The starting design is an antibody Fv modelled against an HPt domain-containing protein from Spirosoma, with both of its chains resting on a largely helical surface.

Target sequence: MTNVARELRVTGAGGGDPTERYQLLDIQFLTELYGDDKEYAACMLETFVDSVLPEFAVIHEQIQAQRWADVHPAIHKLRPTVLMVGLTHLEASLILLESLLFKQDQADRINAIWQDFYTTLQSQHPLLEAEWQRYLTTPNL

Starting Fv: VH: DVQLQESGPGLVKPSQSLSLTCSVTGYSITSAGRYNWIRQFPGNKLEWMGYIDFDGDTEYNPSLKNRVSITRDTSKNQFFLKLNSVTAEDTARYYCTRRRFFHEYWGQGTLVTVSA VL: DIVMTQSQKFMSTSVGDRVSITCKASQNVHWFAAWYQQKPGQSPKLLIYSMSYRYTGVPDRFTGSGSGTDFTLTINNMKSEDLADYFCQQNLQLPLTFGAGTKLELK

Predicted complex (target, then binder):
């Protein structure tokens, strides 16, 4: 049992049935990316929570201020980070936003797509936490 | 179980350096997490001083950057606070903490008094 | 630095009451806010993270709410063991900063 798995079991987050479906996480992608190295996967999740999520808050402020020249490179830089934590579904929204930022007169669409993406990140936080804890404590098949 | 325990001198003279140790049990400090020092002044105000992460990288409160350093000894599973050029205003209870994912652990804290 | 302001230093209450403790941030901290409880002689304990999510083991009478710059910790059905100091904290950006605290006292 890894140190991460031991700590999570103490807090009541236990390993689940390995055959039970995940609602948010792309487990196949995570398994291909990290293999059995659950400690490295945990480091990536902590980096995402501690460093990447606050950068999305910066992007939110840039979008509200319509600073499109700052927004595009920020989204481009951060887009792959959602893959690294298994949120492959959310990358599509960021890809669409990047494409719209090249076009003129797209502010309303950019705001709508971004607001949906950003609200989703906030609302899915408890499920993301639970599914990550389950992934880190459940051996790969 | 994960536990953190602060240790070090409880009395330090002005202009000297304050040195504290955080001993971590039940978990390796080279595993994921950020290992912080936070102090609490008389009157209850809390101040984050800085952290060292699992990679050994540090971040400090800018108000203290000139005086503070945080280091570790991974073979002893300990991390350390050094605060230089202390004054009476540095009198506080010093806590070591560890944040990992959505879990957080605090030591009991150790009182350090800076007095002539 | 982001300043976290708790305007009430003391609040008087009774067992069974609904108590609301407020905190204001000097700039938008989105959902990157937390609440801590500190009982006499103890270290602070995390109660609420990410604005509204209870930390493991925290009773459901504690709820967090708010948005942007204004945050509230609510205790429903106040109990004697809830007499403590309460601190808000932001973790959007470094340095991490705390409110000055609100002490909850019996009337």
């Amino acid at each position: 049992m890894t140190n991460v798995a031991r700590e999570l079991r103490v807090t009541g987050a236990g390993g689940g049935d390995p055959t039970e479906r995940y609602q948010l996480l792309d487990i196949q992608f995570l398994t291909e990316l990290y293999g059995d190295d659950k400690e490295y996967a945990a480091c990536m999740l902590e980096t995402f929570v501690d460093s990447v999520l606050p950068e999305f808050a910066v992007i939110h402020e840039q979008i509200q201020a319509q600073r499109w020249a700052d927004v595009h490179p920020a989204i481009h830089k951060l887009r792959p980070t959602v893959l690294m934590v298994g949120l492959t579904h959310l990358e599509a929204s960021l890809i669409l936003l990047e494409s719209l930022l090249f076009k003129q007169d797209q502010a309303d669409r950019i705001n709508a797509i971004w607001q949906d993406f950003y609200t989703t990140l906030q609302s899915q936080h408890p499920l993301l936490e639970a599914e990550w804890q389950r992934y880190l404590t459940t051996p790969n098949l | 179980d994960v536990q953190l325990q602060e240790s070090g001198p409880g009395l330090v003279k002005p202009s000297q350096s304050l040195s504290l140790t955080c001993s971590v049990t039940g978990y390796s400090i080279t595993s994921a997490g950020r290992y912080n020092w936070i102090r609490q002044f008389p009157g209850n105000k809390l101040e984050w001083m800085g952290y060292i992460d699992f990679d050994g990288d540090t971040e400090y409160n800018p108000s203290l950057k000139n005086r503070v350093s945080i280091t570790r000894d991974t073979s002893k599973n300990q991390f350390f606070l050094k605060l230089n050029s202390v004054t009476a205003e540095d009198t506080a209870r010093y806590y070591c903490t560890r944040r990992r994912f959505f879990h957080e652990y605090w030591g009991q804290g150790t009182l350090v008094t800076v007095s002539a | 630095d982001i300043v976290m302001t708790q305007s009430q230093k003391f609040m008087s209450t009774s067992v069974g009451d609904r108590v609301s403790i407020t905190c204001k941030a000097s700039q938008n901290v989105h959902w990157f806010a937390a609440w801590y409880q500190q009982k006499p002689g103890q270290s602070p304990k995390l109660l609420i993270y990410s604005m509204s999510y209870r930390y493991t083991g925290v009773p459901d009478r504690f709820t967090g709410s708010g948005s942007g710059t204004d945050f509230t910790l609510t205790i429903n059905n106040m109990k004697s063991e809830d007499l403590a100091d309460y601190f808000c904290q932001q973790n959007l950006q470094l340095p991490l900063t705390f409110g000055a605290g609100t002490k909850l006292e019996l009337k």

Every structure and effect described here is computed, and none rests on a binding measurement. Residues are numbered sequentially along each chain.

Heavy-chain Arg34 and Arg99 form salt bridges with target Asp50, while heavy-chain Arg98 and Arg100 pair with target Glu7. In CDR-H3, Phe101 lies against target Ala42, Leu45, Glu46 and Leu136, and Phe102 against Val49, His125 and Glu129. Light-chain CDR-L1 spans the target from Leu53 to Glu61 and reaches Tyr118 and Gln122, with CDR-L2 near target His125. Each trial alters the template, meaning the best design so far, and is compared with it.

Trial 1. What does heavy-chain p.Arg34Gln/p.Phe54Ser/p.Arg98Trp do to the starting design?

Prediction: It ranks far worse, and no reliable binding mode emerges. The substitutions remove the charges that pair with target Asp50 and Glu7, along with the CDR-H2 ring that covers target Cys43. Any of these losses could matter, and the trial cannot separate them.

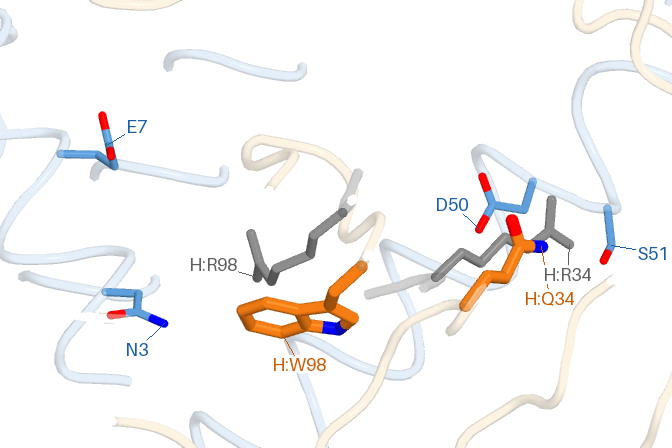
Heavy-chain p.Arg34Gln and p.Arg98Trp with target Asn3, Glu7, Asp50 and Ser51, showing old side chains in gray, new ones in orange and target residues in blue. Dashes in these pictures mark polar contacts in a single prediction; the text follows the consensus of the predictions, so the two can differ.

Trial 2. How does light-chain p.Ser52Gln, in CDR-L2, fare?

Prediction: It ranks better and becomes the template. Serine makes no lasting contact, whereas the longer glutamine just reaches target Gln122. Elsewhere, heavy-chain Phe101 trades target Ala42 for Glu129. So light a touch does not clearly explain the gain.

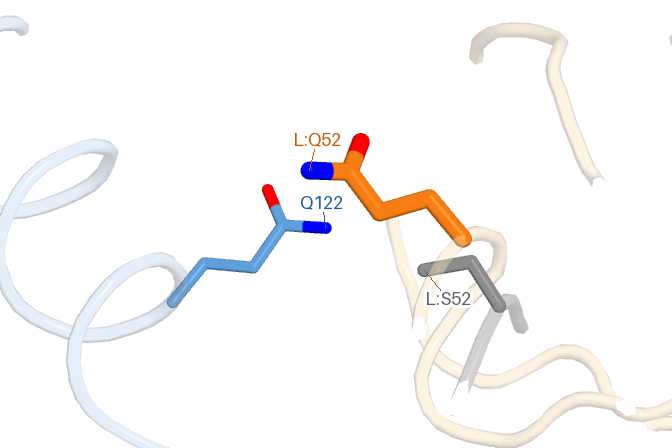
Light-chain p.Ser52Gln beside target Gln122.

Trial 3. What follows from heavy-chain p.Phe101Arg?

Prediction: Predicted binding is greatly reduced. Phenylalanine lies against target Leu45, Glu46, Glu129 and Leu136, but arginine keeps only the backbone hydrogen bond to Glu46. New polar contacts elsewhere, including a salt bridge from heavy-chain Arg99 to target Asp50, do not compensate. In this setting, arginine apparently gives up the ring's packing without finding a partner for its charge.

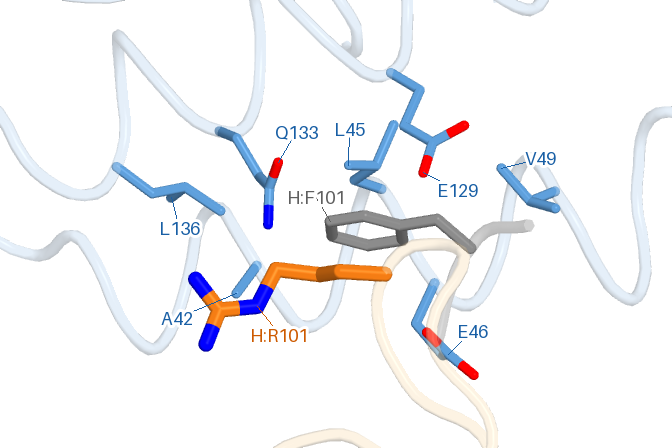
Heavy-chain p.Phe101Arg among target Leu45, Glu46, Glu129 and Leu136.

Trial 4. How does light-chain p.Tyr53Trp compare with the template?

Prediction: Predicted binding is essentially unchanged, so tyrosine stays. Both residues hydrogen-bond to the backbone of target Gln122 and lie on Pro126, with tryptophan contacting Ser123 in place of His125. The heavy chain gains some polar contacts and loses others. This CDR-L2 position seems to accept either aromatic ring with a hydrogen-bond donor.

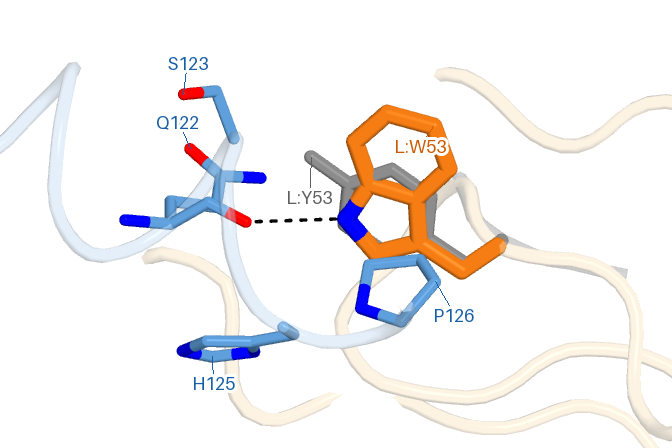
Light-chain p.Tyr53Trp with target Gln122, Ser123, His125 and Pro126.

Trial 5. What is the effect of heavy-chain p.Gly33Ala/p.Phe101Arg/p.His103Phe?

Prediction: The variant is far inferior by the score, and its placement is uncertain. In the template, Gly33 grazes target Glu46, and His103 both rests on and hydrogen-bonds to target Glu129. Phenylalanine cannot make that bond, and the ring at 101 is also gone, so blame cannot be assigned to one substitution.

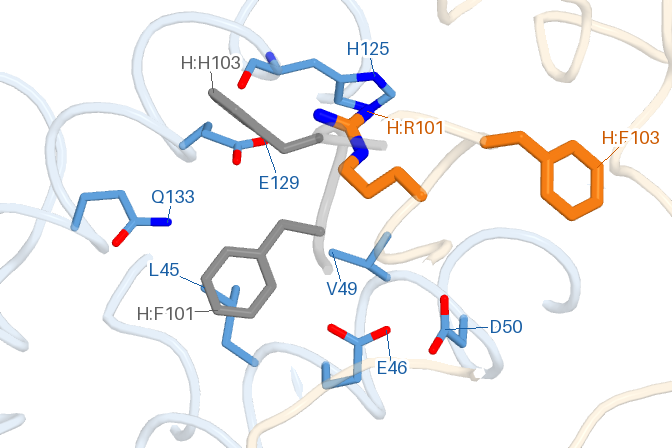
Heavy-chain p.Phe101Arg and p.His103Phe, overlaid on the template's pose, with target Leu45, Glu46 and Glu129.

Trial 6. What about heavy-chain p.Arg100Gln/p.Phe101Arg/p.His103Phe?

Prediction: This combination is expected to hurt severely, again leaving no dependable pose. In the template, Arg100 only skims target Ala42, Glu46, Gln133 and Leu136. Since the other two substitutions also occur in trial 5, little can be learned here about glutamine itself.

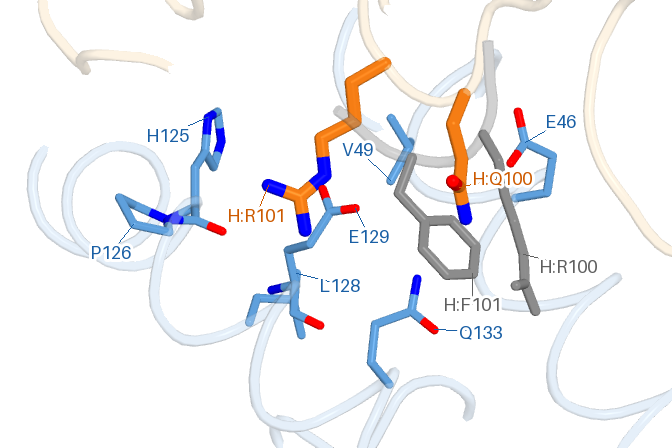
Heavy-chain p.Phe101Arg and p.Arg100Gln, overlaid on the template's pose, with target Glu46, Glu129 and Gln133.

Trial 7. How does heavy-chain p.Gly33Ala/p.Phe101Arg perform together with light-chain p.Ala33Leu?

Prediction: The variant is a better predicted binder, and all three substitutions enter the template. Heavy-chain Arg101 keeps the backbone bond to target Glu46, lies along Val49 and Trp132, forms a salt bridge with Glu129 and hydrogen-bonds to Gln133. This suits a side chain with a hydrocarbon stem and a charged tip. Heavy-chain Phe102 also gains target Leu53, and light-chain Phe32 gains target Ala57.

Heavy-chain Ala33 merely brushes target Glu46, as glycine does, and light-chain Leu33 has no steady contact. Yet they are all that distinguishes this variant from trial 3, so one or both may shape the loops in a way that lets arginine settle.

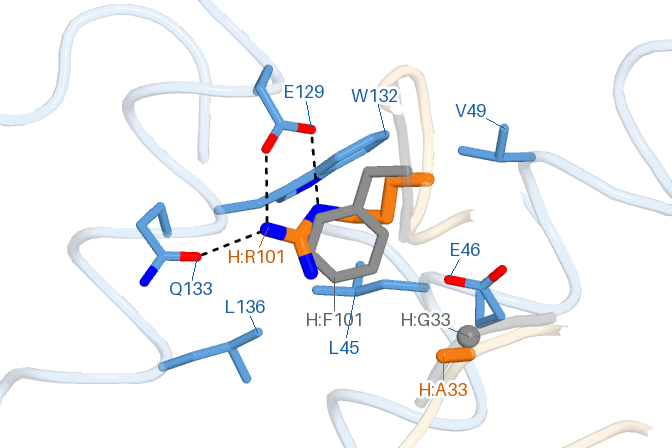
Heavy-chain p.Phe101Arg and p.Gly33Ala with target Glu46, Val49, Glu129, Trp132 and Gln133.

Trial 8. What does heavy-chain p.His103Phe do alone?

Prediction: It ranks far worse, with no trustworthy pose. Histidine sits against target Glu129, now the partner of heavy-chain Arg101. A larger, nonpolar ring may be a poor neighbor for that carboxylate, which could also contribute to the results of trials 5 and 6.

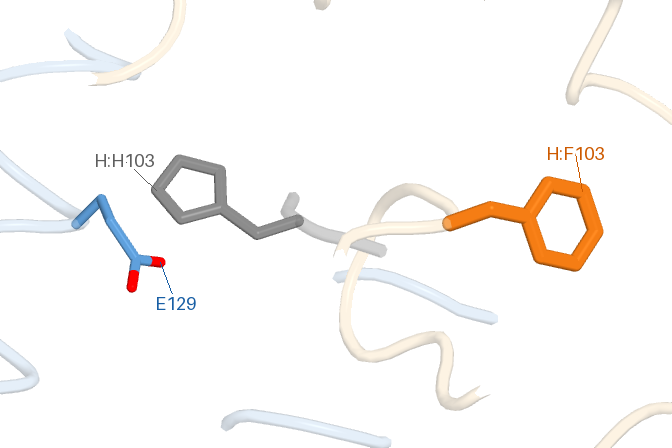
Heavy-chain p.His103Phe, overlaid on the template's pose, beside target Glu129.

Trial 9. How is heavy-chain p.Arg100Tyr received?

Prediction: Predicted binding falls sharply, and the complex cannot be placed with confidence. Arg100 hydrogen-bonds to target Gln133 in this template. Tyrosine can also donate a hydrogen bond, so arginine's reach, flexibility or positive charge near an acidic surface may be what counts.

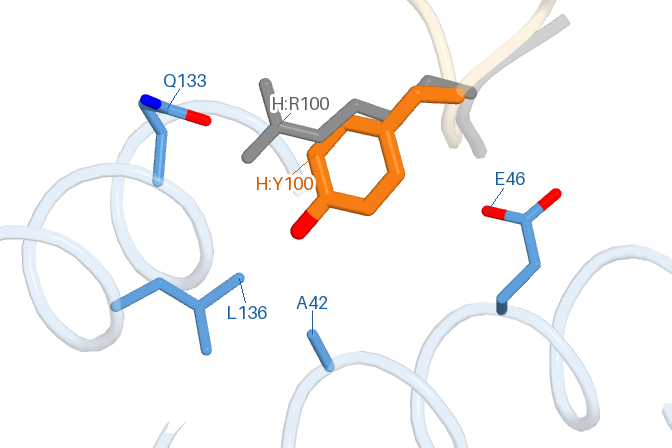
Heavy-chain p.Arg100Tyr, overlaid on the template's pose, with target Ala42, Glu46, Gln133 and Leu136.

Trial 10. What happens with heavy-chain p.Arg101Asn/p.Phe102Tyr and light-chain p.His30Met?

Prediction: The result is a much poorer predicted binder without a settled pose. Asparagine lacks the charge for a salt bridge with target Glu129. Tyrosine adds a hydroxyl where Phe102 nestles among target Val49, Leu53, His125, Glu129 and Trp132. Methionine cannot reproduce the hydrogen bonds of light-chain His30 to target Glu61 and Tyr118. Each is a plausible cause.

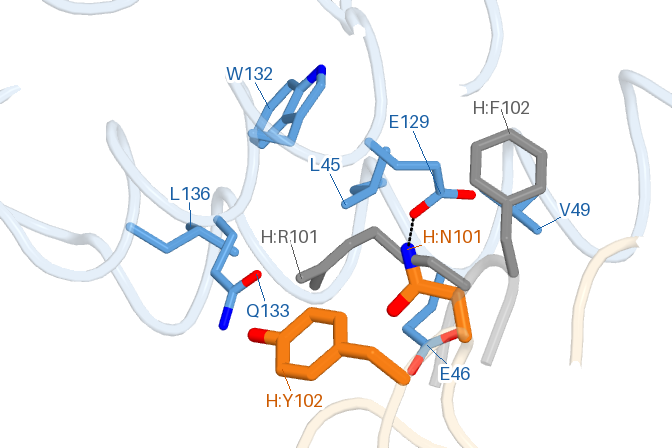
Heavy-chain p.Arg101Asn and p.Phe102Tyr with target Val49, Glu129, Trp132 and Gln133.

Trial 11. Where does heavy-chain p.Tyr27Met/p.Arg99Lys/p.Glu104Met stand?

Prediction: It is superior by the score and is carried forward whole. Lys99 forms a salt bridge with target Asp50, which Arg99 only grazes in the outgoing template. Positions 27 and 104 have no stable target contact before or after, and light-chain Trp31 exchanges target Tyr118 for Leu53. The bridge is the most visible explanation, though removing a negative charge at 104 could also help against this acidic surface.

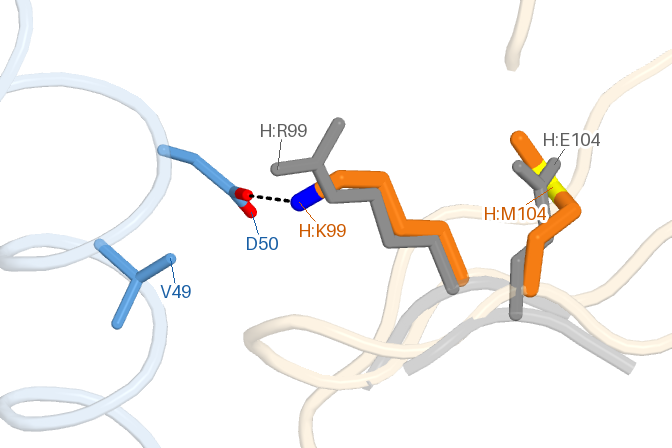
Heavy-chain p.Arg99Lys and p.Glu104Met with target Val49 and Asp50.

Trial 12. What comes of heavy-chain p.Ala33Gln/p.Arg34Lys/p.Phe54Tyr?

Prediction: It ranks about level, and the template stands. Lys34 preserves the salt bridge to target Asp50, though not arginine's packing. Tyr54 still covers target Cys43 but leaves Glu46, which Gln33 touches as lightly as alanine does. Keeping a positive charge at 34 and a ring at 54 may be enough, in contrast to trial 1.

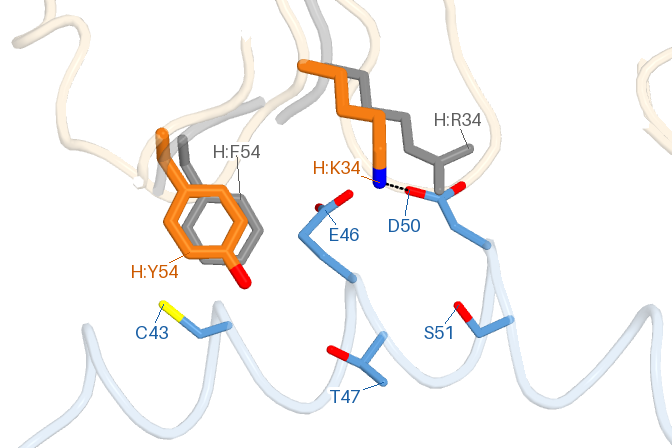
Heavy-chain p.Phe54Tyr and p.Arg34Lys with target Cys43, Glu46 and Asp50.

Trial 13. How does heavy-chain p.Arg100Met/p.Phe102Ala fare with light-chain p.Ser50Leu?

Prediction: The set is expected to hurt greatly. Heavy-chain Ala102 retains only target Glu129, abandoning Val49, Leu53, His125 and Trp132, and Met100 loses the hydrogen bond to target Gln133. Light-chain Leu50 still lies on target His125 but swaps the hydrogen bond to it for a backbone bond with Gln122. Vacating the ring's site is probably costly, although the other substitutions may share the blame.

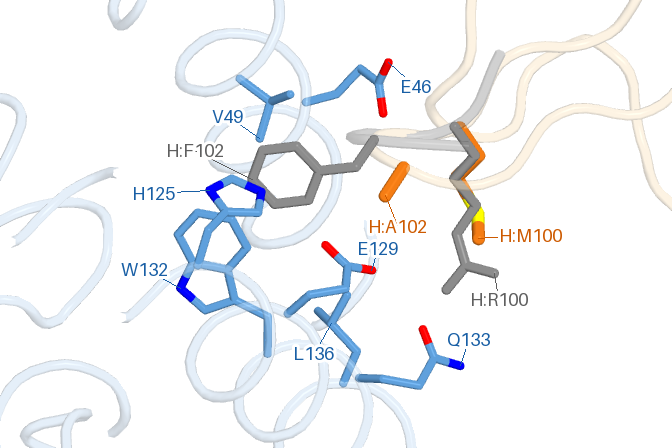
Heavy-chain p.Phe102Ala and p.Arg100Met with target Val49, His125, Glu129, Trp132 and Gln133.

Trial 14. What results from heavy-chain p.Ala32Leu/p.Ala33Val plus light-chain p.Tyr49Arg?

Prediction: It ranks far worse, and no convincing pose is found. Heavy-chain Ala32 fits against target Ala42, Cys43 and Glu46, so leucine may crowd that helix. Valine adds branching next door, although glutamine is tolerated there in trial 12. Light-chain Tyr49, a framework residue, only skims target His125 and Pro126. The cause remains unresolved.

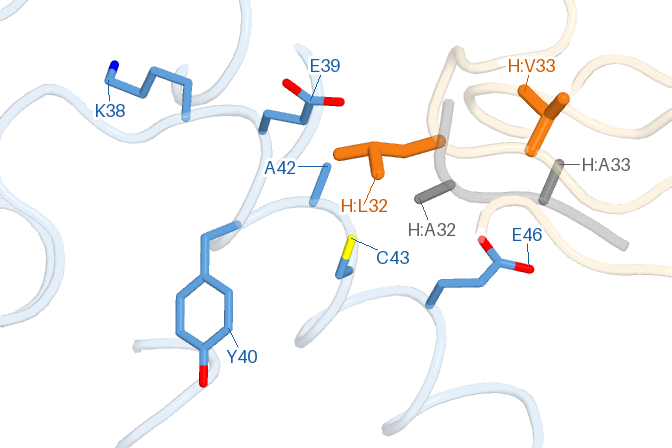
Heavy-chain p.Ala32Leu and p.Ala33Val, overlaid on the template's pose, with target Ala42, Cys43 and Glu46.

Trial 15. What is the effect of heavy-chain p.Lys99Arg with light-chain p.Trp31Phe/p.Gln93Glu?

Prediction: Predicted binding is reduced. Heavy-chain Arg99 loses the salt bridge to target Asp50. Light-chain Phe31 keeps target Gln122 and His125 but trades Leu53 for Tyr118, and Glu93, like glutamine, makes no steady contact. The result fits a preference for lysine at 99 in this setting without isolating it, and arginine does make that bridge in the starting design.

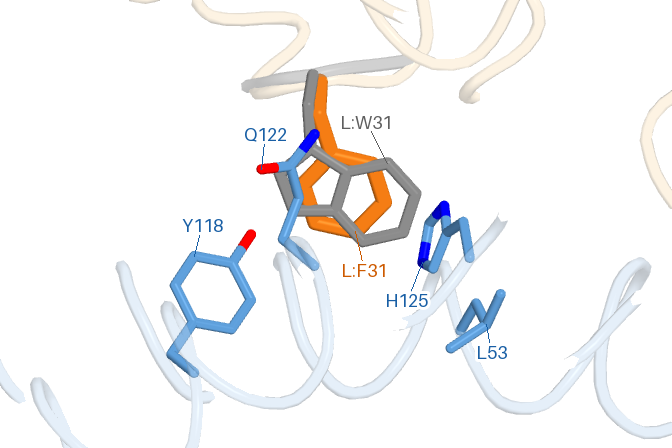
Light-chain p.Trp31Phe with target Leu53, Tyr118, Gln122 and His125.

Trial 16. How does heavy-chain p.Arg100Gln/p.Met104Glu with light-chain p.Asn91Ser compare?

Prediction: It is a far poorer predicted binder. Heavy-chain Gln100 loses the bond to target Gln133, Glu104 restores a negative charge without a contact, and light-chain Ser91 just brushes target Pro54. Heavy-chain Phe102 also slips off target Leu53 and Trp132. Losing Arg100 is a likely contributor, as every variant lacking it ranks far worse.

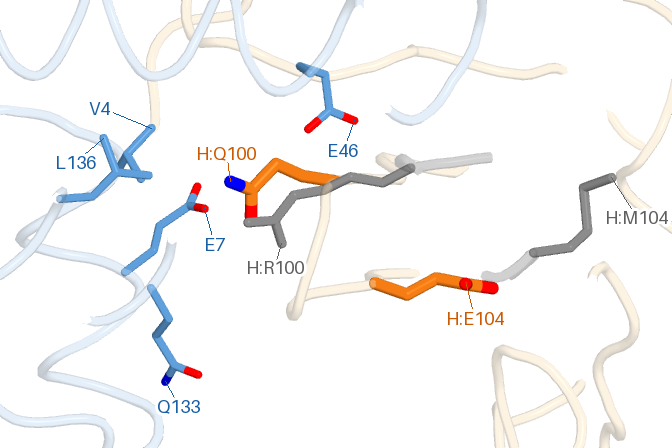
Heavy-chain p.Arg100Gln and p.Met104Glu with target Glu7, Glu46, Gln133 and Leu136.

The best design overall comes from trial 11. It ranks far better than the start and has a confidently predicted interface, carrying heavy-chain p.Tyr27Met/p.Gly33Ala/p.Arg99Lys/p.Phe101Arg/p.Glu104Met and light-chain p.Ala33Leu/p.Ser52Gln.

Final Fv: VH: DVQLQESGPGLVKPSQSLSLTCSVTGMSITSAARYNWIRQFPGNKLEWMGYIDFDGDTEYNPSLKNRVSITRDTSKNQFFLKLNSVTAEDTARYYCTRKRRFHMYWGQGTLVTVSA VL: DIVMTQSQKFMSTSVGDRVSITCKASQNVHWFLAWYQQKPGQSPKLLIYSMQYRYTGVPDRFTGSGSGTDFTLTINNMKSEDLADYFCQQNLQLPLTFGAGTKLELK

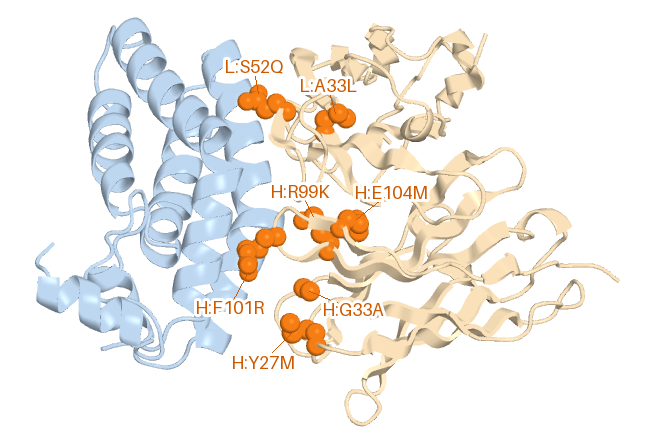
The final complex, with the target in pale blue, the binder in pale orange and side chains that differ from the start as orange spheres.

For this target, the predictions favor positive charges around a well-packed aromatic ring. In the heavy chain, that means arginine or lysine at 34 and lysine at 99 for target Asp50, Arg100 for target Gln133, and Phe102 against target Val49, Leu53 and Trp132. Arg101 serves target Glu129, but is favored only alongside the changes at position 33 of the two chains. A small residue at heavy-chain 32 and a ring at 54 cover target Cys43. The starting contacts with target Glu7 are absent from the final interface.

In the light chain, the favored design keeps hydrogen bonds from Asn28 and His30 to target Glu61, the rings of Trp31 and Phe32 over target Leu53, and Ser50, Gln52 and an aromatic donor at 53 along target Gln122 to Pro126.

The predictions weigh most clearly against heavy-chain Tyr100, Phe103, and Arg101 introduced alone. With less certainty, since these changes come in groups, they also discourage other neutral residues at heavy-chain 100, shrinking or hydroxylating Phe102, enlarging Ala32 and removing the charges that face target Asp50.